An amphipathic site poses a double problem for a small binder: it must cover nonpolar side chains while accommodating the charged and polar groups around them. On this YheC/YheD family protein from Paenibacillus, an arginine-rich helical surface lay beside loops and a short stretch of strand.

The target sequence, possibly a single domain of the protein: MLTQAGEPFDIRVLMQKNDRGRWAMTGMAARIGTPDSITSNLHGGGRAVSVLPFLKREYDPERAERLMEQLHAYSERIPPLLEARHGRLMEVGLDYGIDREARMWLLEVNSKPGRTVFRQTGEREAAVKSVENPILYARYVLGRHLRRVSP

The starting design, a 64-residue minibinder: MEEFKKLLKEFKKVLPDDHKHLFEQLEEYAEIVENSDDPELKEIFKKAFGSGPDDFFYKIIYQL

Backbone model:
């Protein structure tokens, strides 16, 4: 939605399955477009910043903490619901909007989420996990299938 | 990277019907990593794919 300065933004949460096959939050980023843009993606010259400092700036510390709790809570619940409807997934990108009244909205679910955003925010652990988790999960799933078919 | 591609080939042989979207995600991911010029991404991939005689990847890919 819009920052105080009129910039479009969203919150990207990357949810991935880990090496034990469990959904976990790999990271999140605030993606901010230009004031003349109708999108908040990075293709139009947008930028990515850390979420908590951004929310504290755009709202207030108390609302920022509540929004962070909501981001975690919703992001933990959504991926299993998607799998129940669509079959197995390894990762999803969740795009949230937040309005000027601090209400949260799920704008988009992406099955091909990008990973470069965490390098832009400087969150190295998230950047590493975003690449590692798909590999480790693939190993986990295939190992389970091969053990299951062996006598 | 070659080991991950071999993993995907073995996965395709035993792919359950409800894993079609997962396989598509893994193929897209492998293409992104292969076409990247980022040496850090490739180093992360190499570390995460660590292998040895006792590793599941070794058993899956080389010993079947």
């Amino acid at each position: 939605m819009l920052t105080q300065a009129g910039e479009p933004f969203d919150i990207r949460v990357l949810m991935q399955k880990n090496d034990r096959g469990r959904w976990a939050m790999t990271g999140m980023a605030a993606r901010i477009g230009t004031p003349d843009s109708i999108t908040s993606n990075l293709h139009g010259g947008g930028r990515a910043v850390s979420v908590l400092p951004f929310l504290k700036r755009e709202y207030d510390p108390e609302r920022a903490e509540r929004l962070m709790e909501q981001l975690h809570a919703y992001s933990e619940r959504i991926p299993p619901l998607l799998e129940a409807r669509h079959g197995r997934l390894m990762e999803v990108g969740l795009d949230y909007g937040i309005d000027r009244e601090a209400r949260m909205w799920l704008l988009e679910v992406n099955s091909k989420p990008g990973r470069t955003v965490f390098r832009q925010t400087g969150e190295r652990e998230a950047a590493v996990k975003s690449v590692e988790n798909p590999i480790l999960y693939a190993r986990y799933v295939l190992g389970r299938h091969l053990r299951r078919v062996s006598p | 990277m070659e080991e991950f591609k071999k993993l995907l080939k073995e996965f395709k042989k035993v792919l359950p019907d409800d894993h079609k979207h997962l396989f598509e995600q893994l193929e897209e991911y492998a293409e992104i990593v292969e076409n990247s010029d980022d040496p850090e991404l490739k180093e992360i991939f190499k570390k995460a794919f660590g292998s040895g005689p006792d590793d599941f990847f070794y058993k899956i890919i080389y010993q079947l």

All structures and outcomes described here were computed rather than measured. Each variant was made from the running best and compared with it, beginning with the starting design. Replacements always refer to the binder.

The first variant changed F to H at position 56, in helix 4, where the phenyl ring lay against target R139, G143 and R147. Its predicted binding was weaker than that of the running best. No reliable pose emerged, but the smaller, more polar imidazole probably covered this stretch of helix less well.

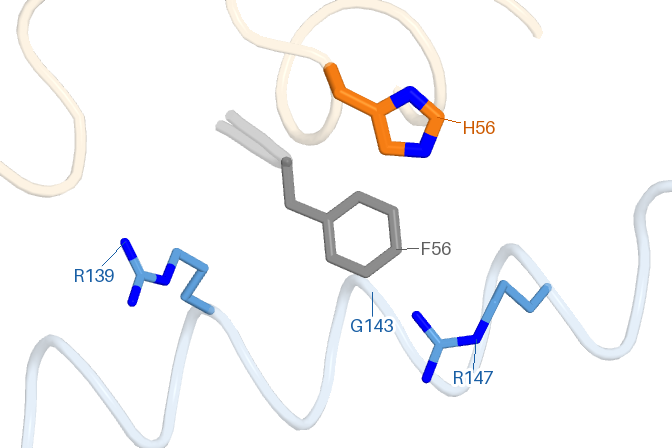
F to H at position 56 beside target R139, G143 and R147, with the old side chain gray, the new one orange and target residues blue. Throughout, dashed lines are the polar contacts of just the one model drawn; the text counts only contacts that most of the models share.

Next came Q to L at position 25, in helix 2. The glutamine hydrogen-bonded to the backbone of target M90, E91 and S111 and rested on M90. The computed verdict was a loss, and the binder's placement became uncertain. Leucine has no amide, so it likely left those backbone groups without a partner.

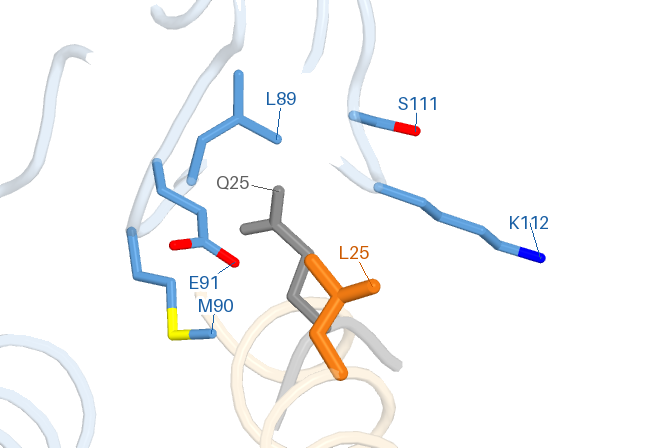
Q to L at position 25, laid onto the earlier pose, with target L89, M90, E91, S111 and K112.

Y to E at position 29, also in helix 2, replaced a tyrosine that touched target M90, R115, V131, P134 and I135 and hydrogen-bonded to the V131 backbone. With this applied, predicted binding was reduced. The complex could not be modelled confidently; a carboxylate was presumably a poor substitute for a ring in such largely nonpolar surroundings.

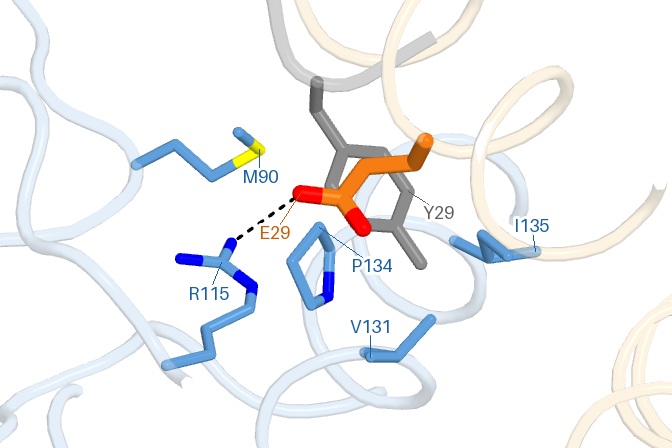
Y to E at position 29 among target M90, R115, V131, P134 and I135.

One variant paired A to E at position 48 with F to Y at position 57. The alanine, in helix 3, grazed target I135, L136 and R139, while the phenylalanine, in helix 4, leaned on R139. The modelled complex seemed more loosely bound and had no dependable pose. Crowding by the glutamate or burial of the new hydroxyl could each have been responsible.

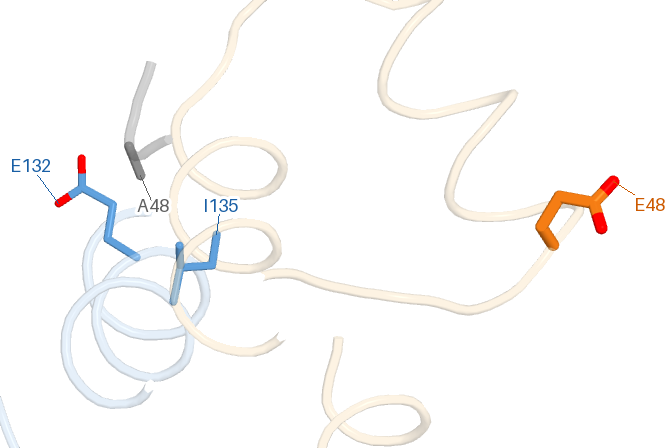
A to E at position 48, laid onto the earlier pose, with target E132 and I135.

Q to T at position 25 and Y to F at position 29 together altered both helix 2 side chains that hydrogen-bonded to target backbone, around M90 and at V131. They left a weaker predicted binder, with its position unresolved. Threonine has less reach and phenylalanine lacks the hydroxyl, so either might have broken an anchor.

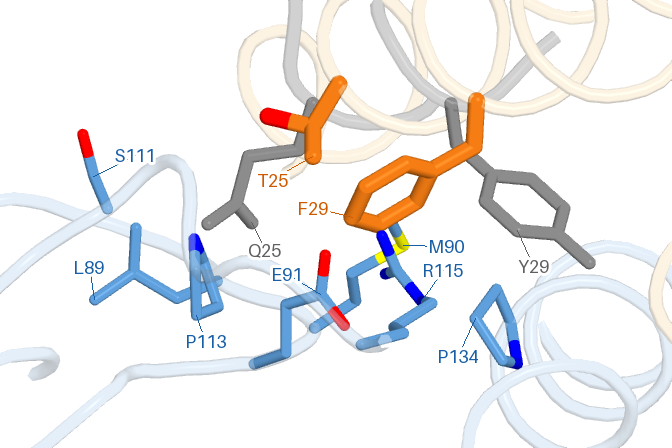
Q to T at position 25 and Y to F at position 29, laid onto the earlier pose, with target L89, M90, E91, S111, P113, R115 and P134.

In helix 3, E to K at position 40 came with L to V at position 41. The glutamate had formed a salt bridge with target R124, and the leucine had touched V131. Predicted binding was on par with the running best, and the pair was not kept. The pose shifted: both new residues met target V128, and the lysine sat near the like-charged R124. Binder D18 and L22 lost their backbone hydrogen bonds to target R88, but D18 gained a salt bridge to it and binder H19 a hydrogen bond to target Y137, perhaps in compensation.

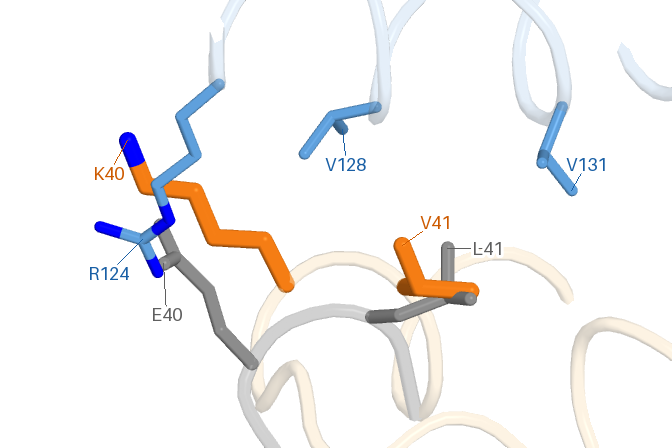
E to K at position 40 and L to V at position 41, with the old binder laid onto the new pose, near target R124, V128 and V131.

A to D at position 48 was tried alone, where the methyl group skimmed target I135, L136 and R139. The prediction counted it a loss and offered no trustworthy pose. A larger, charged side chain probably fitted badly so near the target helix, despite the neighboring arginine.

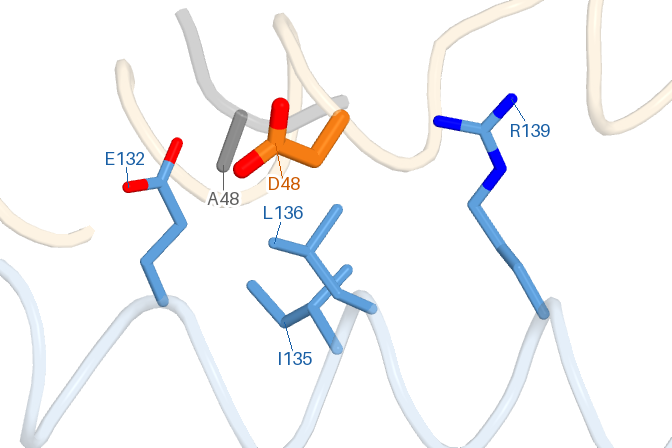
A to D at position 48 beside target E132, I135, L136 and R139.

L to K at position 26 replaced a helix 2 leucine nestled against target M90 and A138. Binding was expected to fall. The binder could no longer be placed with confidence, plausibly because burying a charge between nonpolar residues means giving up water with nothing in return.

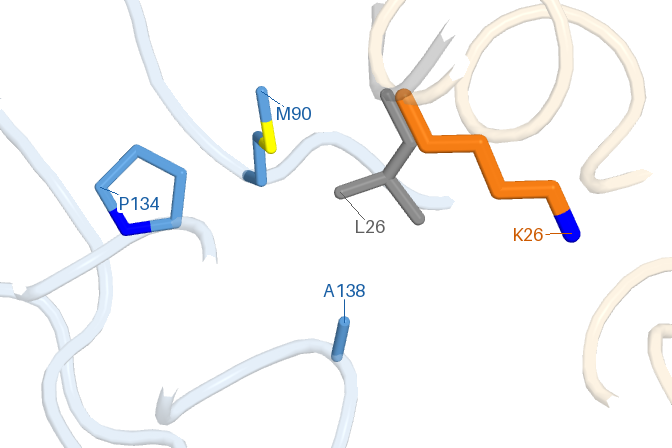
L to K at position 26, laid onto the earlier pose, with target M90, P134 and A138.

Q to K at position 25 was combined with A to R at position 48, removing the amide bonded to the backbone around target M90 and the methyl near I135. The complex appeared looser in the prediction, and its geometry was doubtful. Both positions had already proved sensitive alone, so either replacement could account for this.

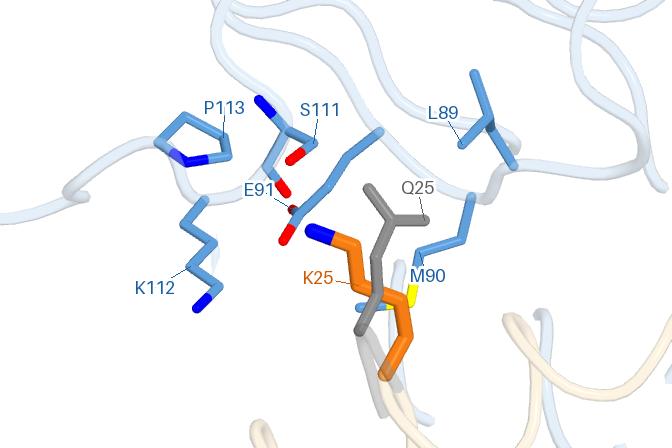
Q to K at position 25, laid onto the earlier pose, with target L89, M90, E91, S111, K112 and P113.

D to W at position 18 changed a loop residue whose backbone hydrogen-bonded to that of target R88. It made a weaker predicted binder, without a settled pose. A backbone bond does not directly require aspartate, but the bulky indole may have disturbed the loop shape that presented it.

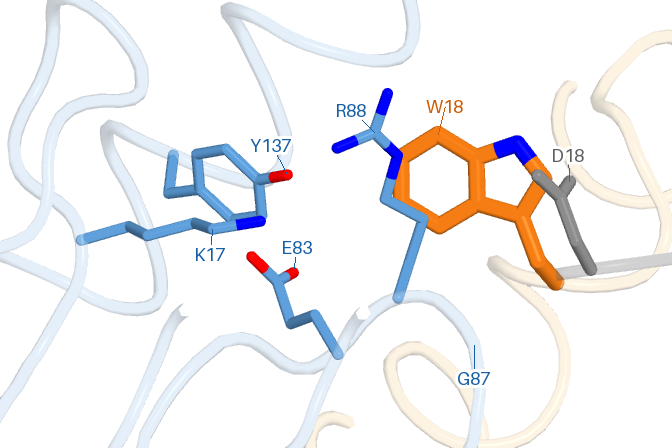
D to W at position 18, laid onto the earlier pose, with target K17, E83, G87, R88 and Y137.

H to I at position 21, in helix 2, replaced a histidine resting on target H86. Predicted binding was much stronger, and this variant became the running best. The isoleucine kept H86 and also reached target L89, while binder A48 settled against target I135 and binder F57 against A138. A branched hydrocarbon likely suited the neighboring leucine better than a polar ring had.

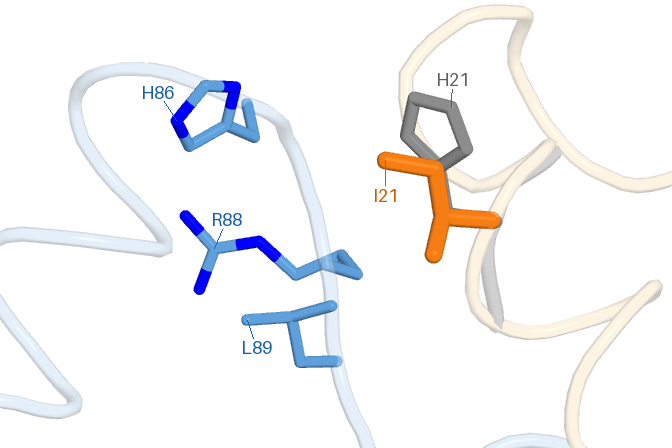
H to I at position 21 with target H86, R88 and L89.

I to D at position 60 altered a helix 4 residue that now touched target L142 and L146. The computed verdict was neutral, and the isoleucine stayed. The aspartate lay against target R147 instead. Binder F56 and F11 lost some packing, but F4, L8 and E10 in helix 1 picked up target A138, L142 and L146 respectively, which may have balanced the exchange.

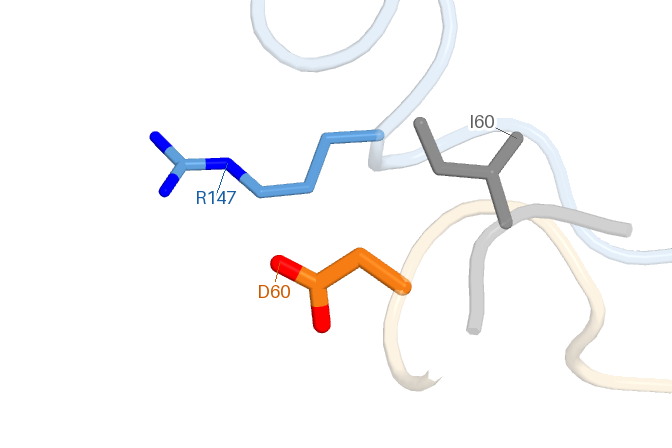
I to D at position 60, with the old binder laid onto the new pose, beside target R147.

A to G at position 48 was joined by Q to S at position 63. The alanine by now pressed on target E132 and I135; the glutamine, in helix 4, had no lasting contact. Predicted binding was enhanced, and both replacements were carried forward. The glycine only brushed I135 and the serine stayed clear, while binder F4, I44 and F49 gained packing on target A138, E132 and I135 respectively. Removing the methyl may have let helix 3 seat better, although neither replacement was tested alone.

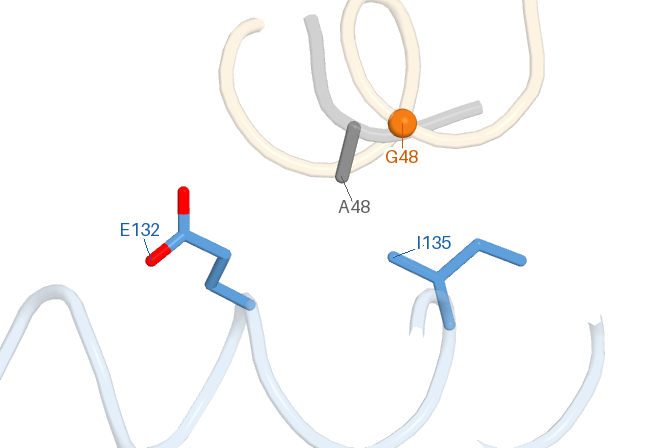
A to G at position 48 with target E132 and I135.

L to Q at position 7, in helix 1, replaced a leucine that only just reached target L142. The modelled complex seemed far more loosely bound. The glutamine made no consistent contact, binder F4 lost target I135 and A138, and binder F49 lost I135, though F11 regained target V141. The leucine's slight contact hardly explains so large an effect; it may have supported the binder's own helical packing.

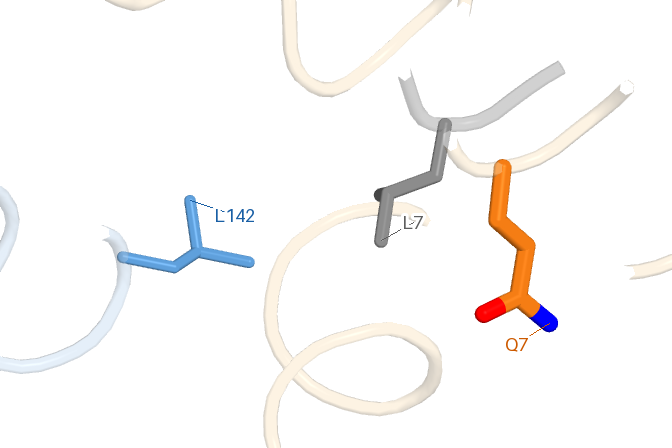
L to Q at position 7 near target L142.

Y to M at position 29 exchanged the tyrosine, still hydrogen-bonded to the backbone of target V131 and lying on V131 and P134, for a flexible nonpolar chain. This left a far weaker predicted binder with no credible pose. Hydrophobicity alone was apparently insufficient, since every variant lacking the ring or its hydroxyl had fared worse.

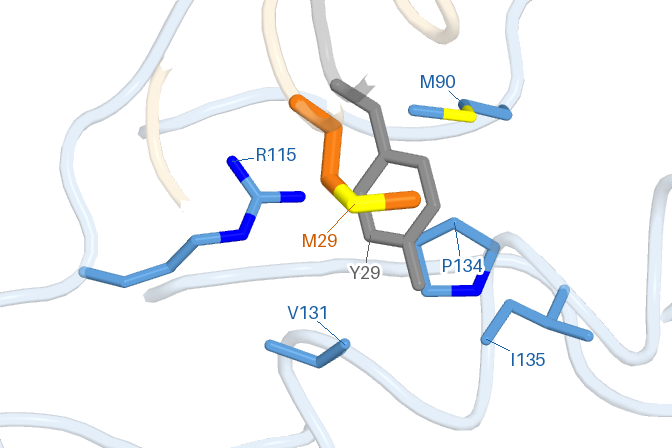
Y to M at position 29 among target M90, R115, V131, P134 and I135.

L to V at position 15 shortened a loop residue in glancing contact with target H145. Predicted binding matched the running best, which was retained. The valine had no persistent contact, suggesting that this peripheral touch contributed little.

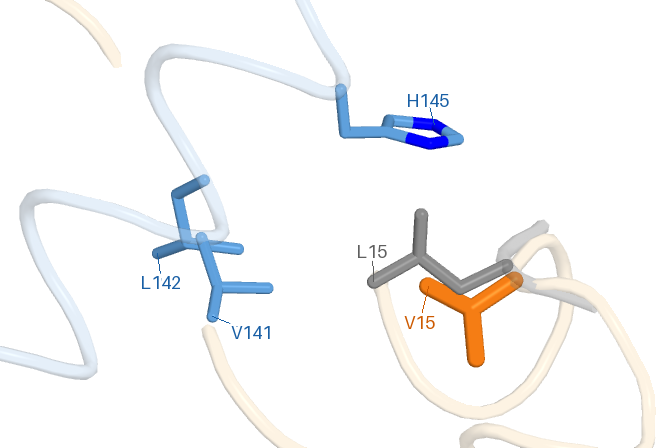
L to V at position 15 near target V141, L142 and H145.

L to V at position 41 was then tried alone, where the leucine met target V131. The computed verdict was a gain, making this the running best. The valine still touched V131. Binder F49 added a backbone hydrogen bond to target R139 and binder D55 a salt bridge to the same arginine, while binder F57 left target I135. The shorter side chain may have allowed a small, favorable adjustment. Its earlier neutral showing had involved a lysine at position 40 and a different background.

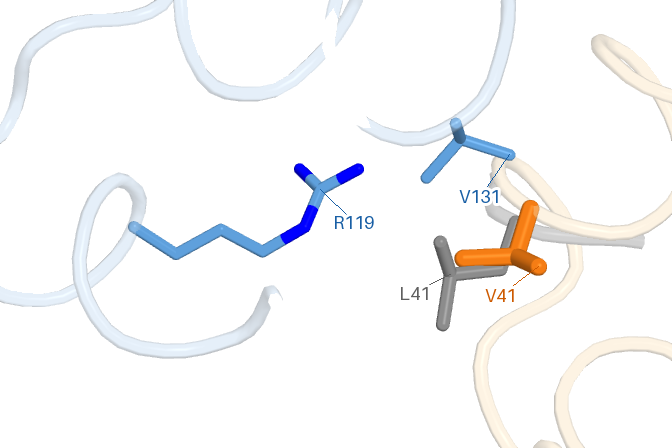
L to V at position 41 with target R119 and V131.

F to L at position 11 removed a helix 1 ring that spanned target L142 and H145. Predicted binding declined. The leucine held only L142, and despite some new packing elsewhere, both recently gained bonds to target R139 disappeared, as did the contact of binder L26 with target A138. The ring's reach probably helped to hold the binder in register.

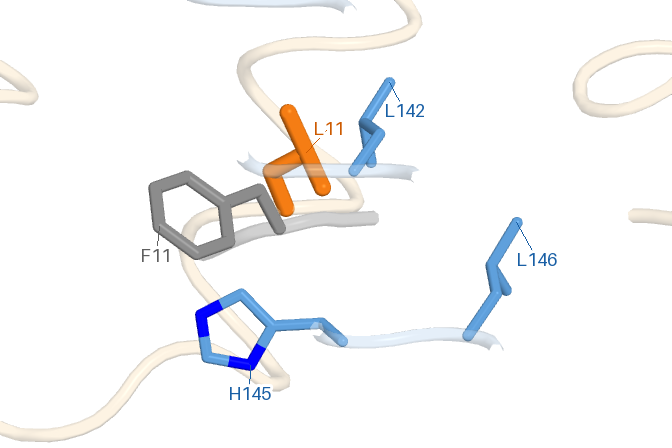
F to L at position 11 with target L142, H145 and L146.

I to D at position 44 replaced a helix 3 isoleucine lying across target V128, V131 and E132. The complex seemed much looser in the prediction. The aspartate formed a salt bridge with target R119 and still touched both valines, but sat close to the like-charged E132, and binder F49 lost its bond to target R139. Repulsion and the burial of charge likely outweighed the new ion pair.

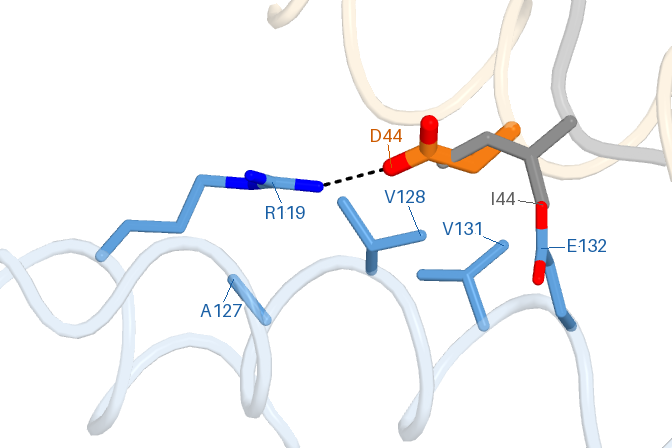
I to D at position 44 among target R119, A127, V128, V131 and E132.

The overall best design carried H to I at position 21, L to V at position 41, A to G at position 48 and Q to S at position 63. Its interface was modelled confidently, and its predicted binding was far stronger than that of the start.

Its sequence: MEEFKKLLKEFKKVLPDDHKILFEQLEEYAEIVENSDDPEVKEIFKKGFGSGPDDFFYKIIYSL

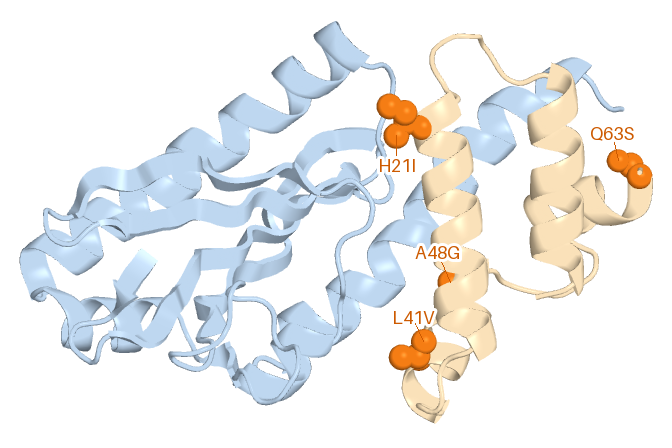
The final complex, with the target pale blue, the binder pale orange and side chains that differ from the start as orange spheres.

For this target, the predictions favored a nonpolar interface secured by precise hydrogen bonds. On the binder, that meant glutamine at position 25 and tyrosine at 29 to engage target backbone, and aspartate at 18 in the loop beside target R88. It meant isoleucine at 21 against target H86 and L89, leucine at 26 against M90 and A138, isoleucine at 44 and a compact valine at 41 over V131, and phenylalanines at 11 and 56 along the helix bearing L142 and G143. Leucine at 7 was favored despite its light contact, and position 48 did best with little or no side chain.

Acidic binder residues at 38, 40 and 55 paired with the target's flanking arginines, while positions 15 and 60 tolerated the replacements tried. The predictions argued against bulk at 18, against size or charge at 48, and against charges at 26, 29 or 44, even where a salt bridge was within reach.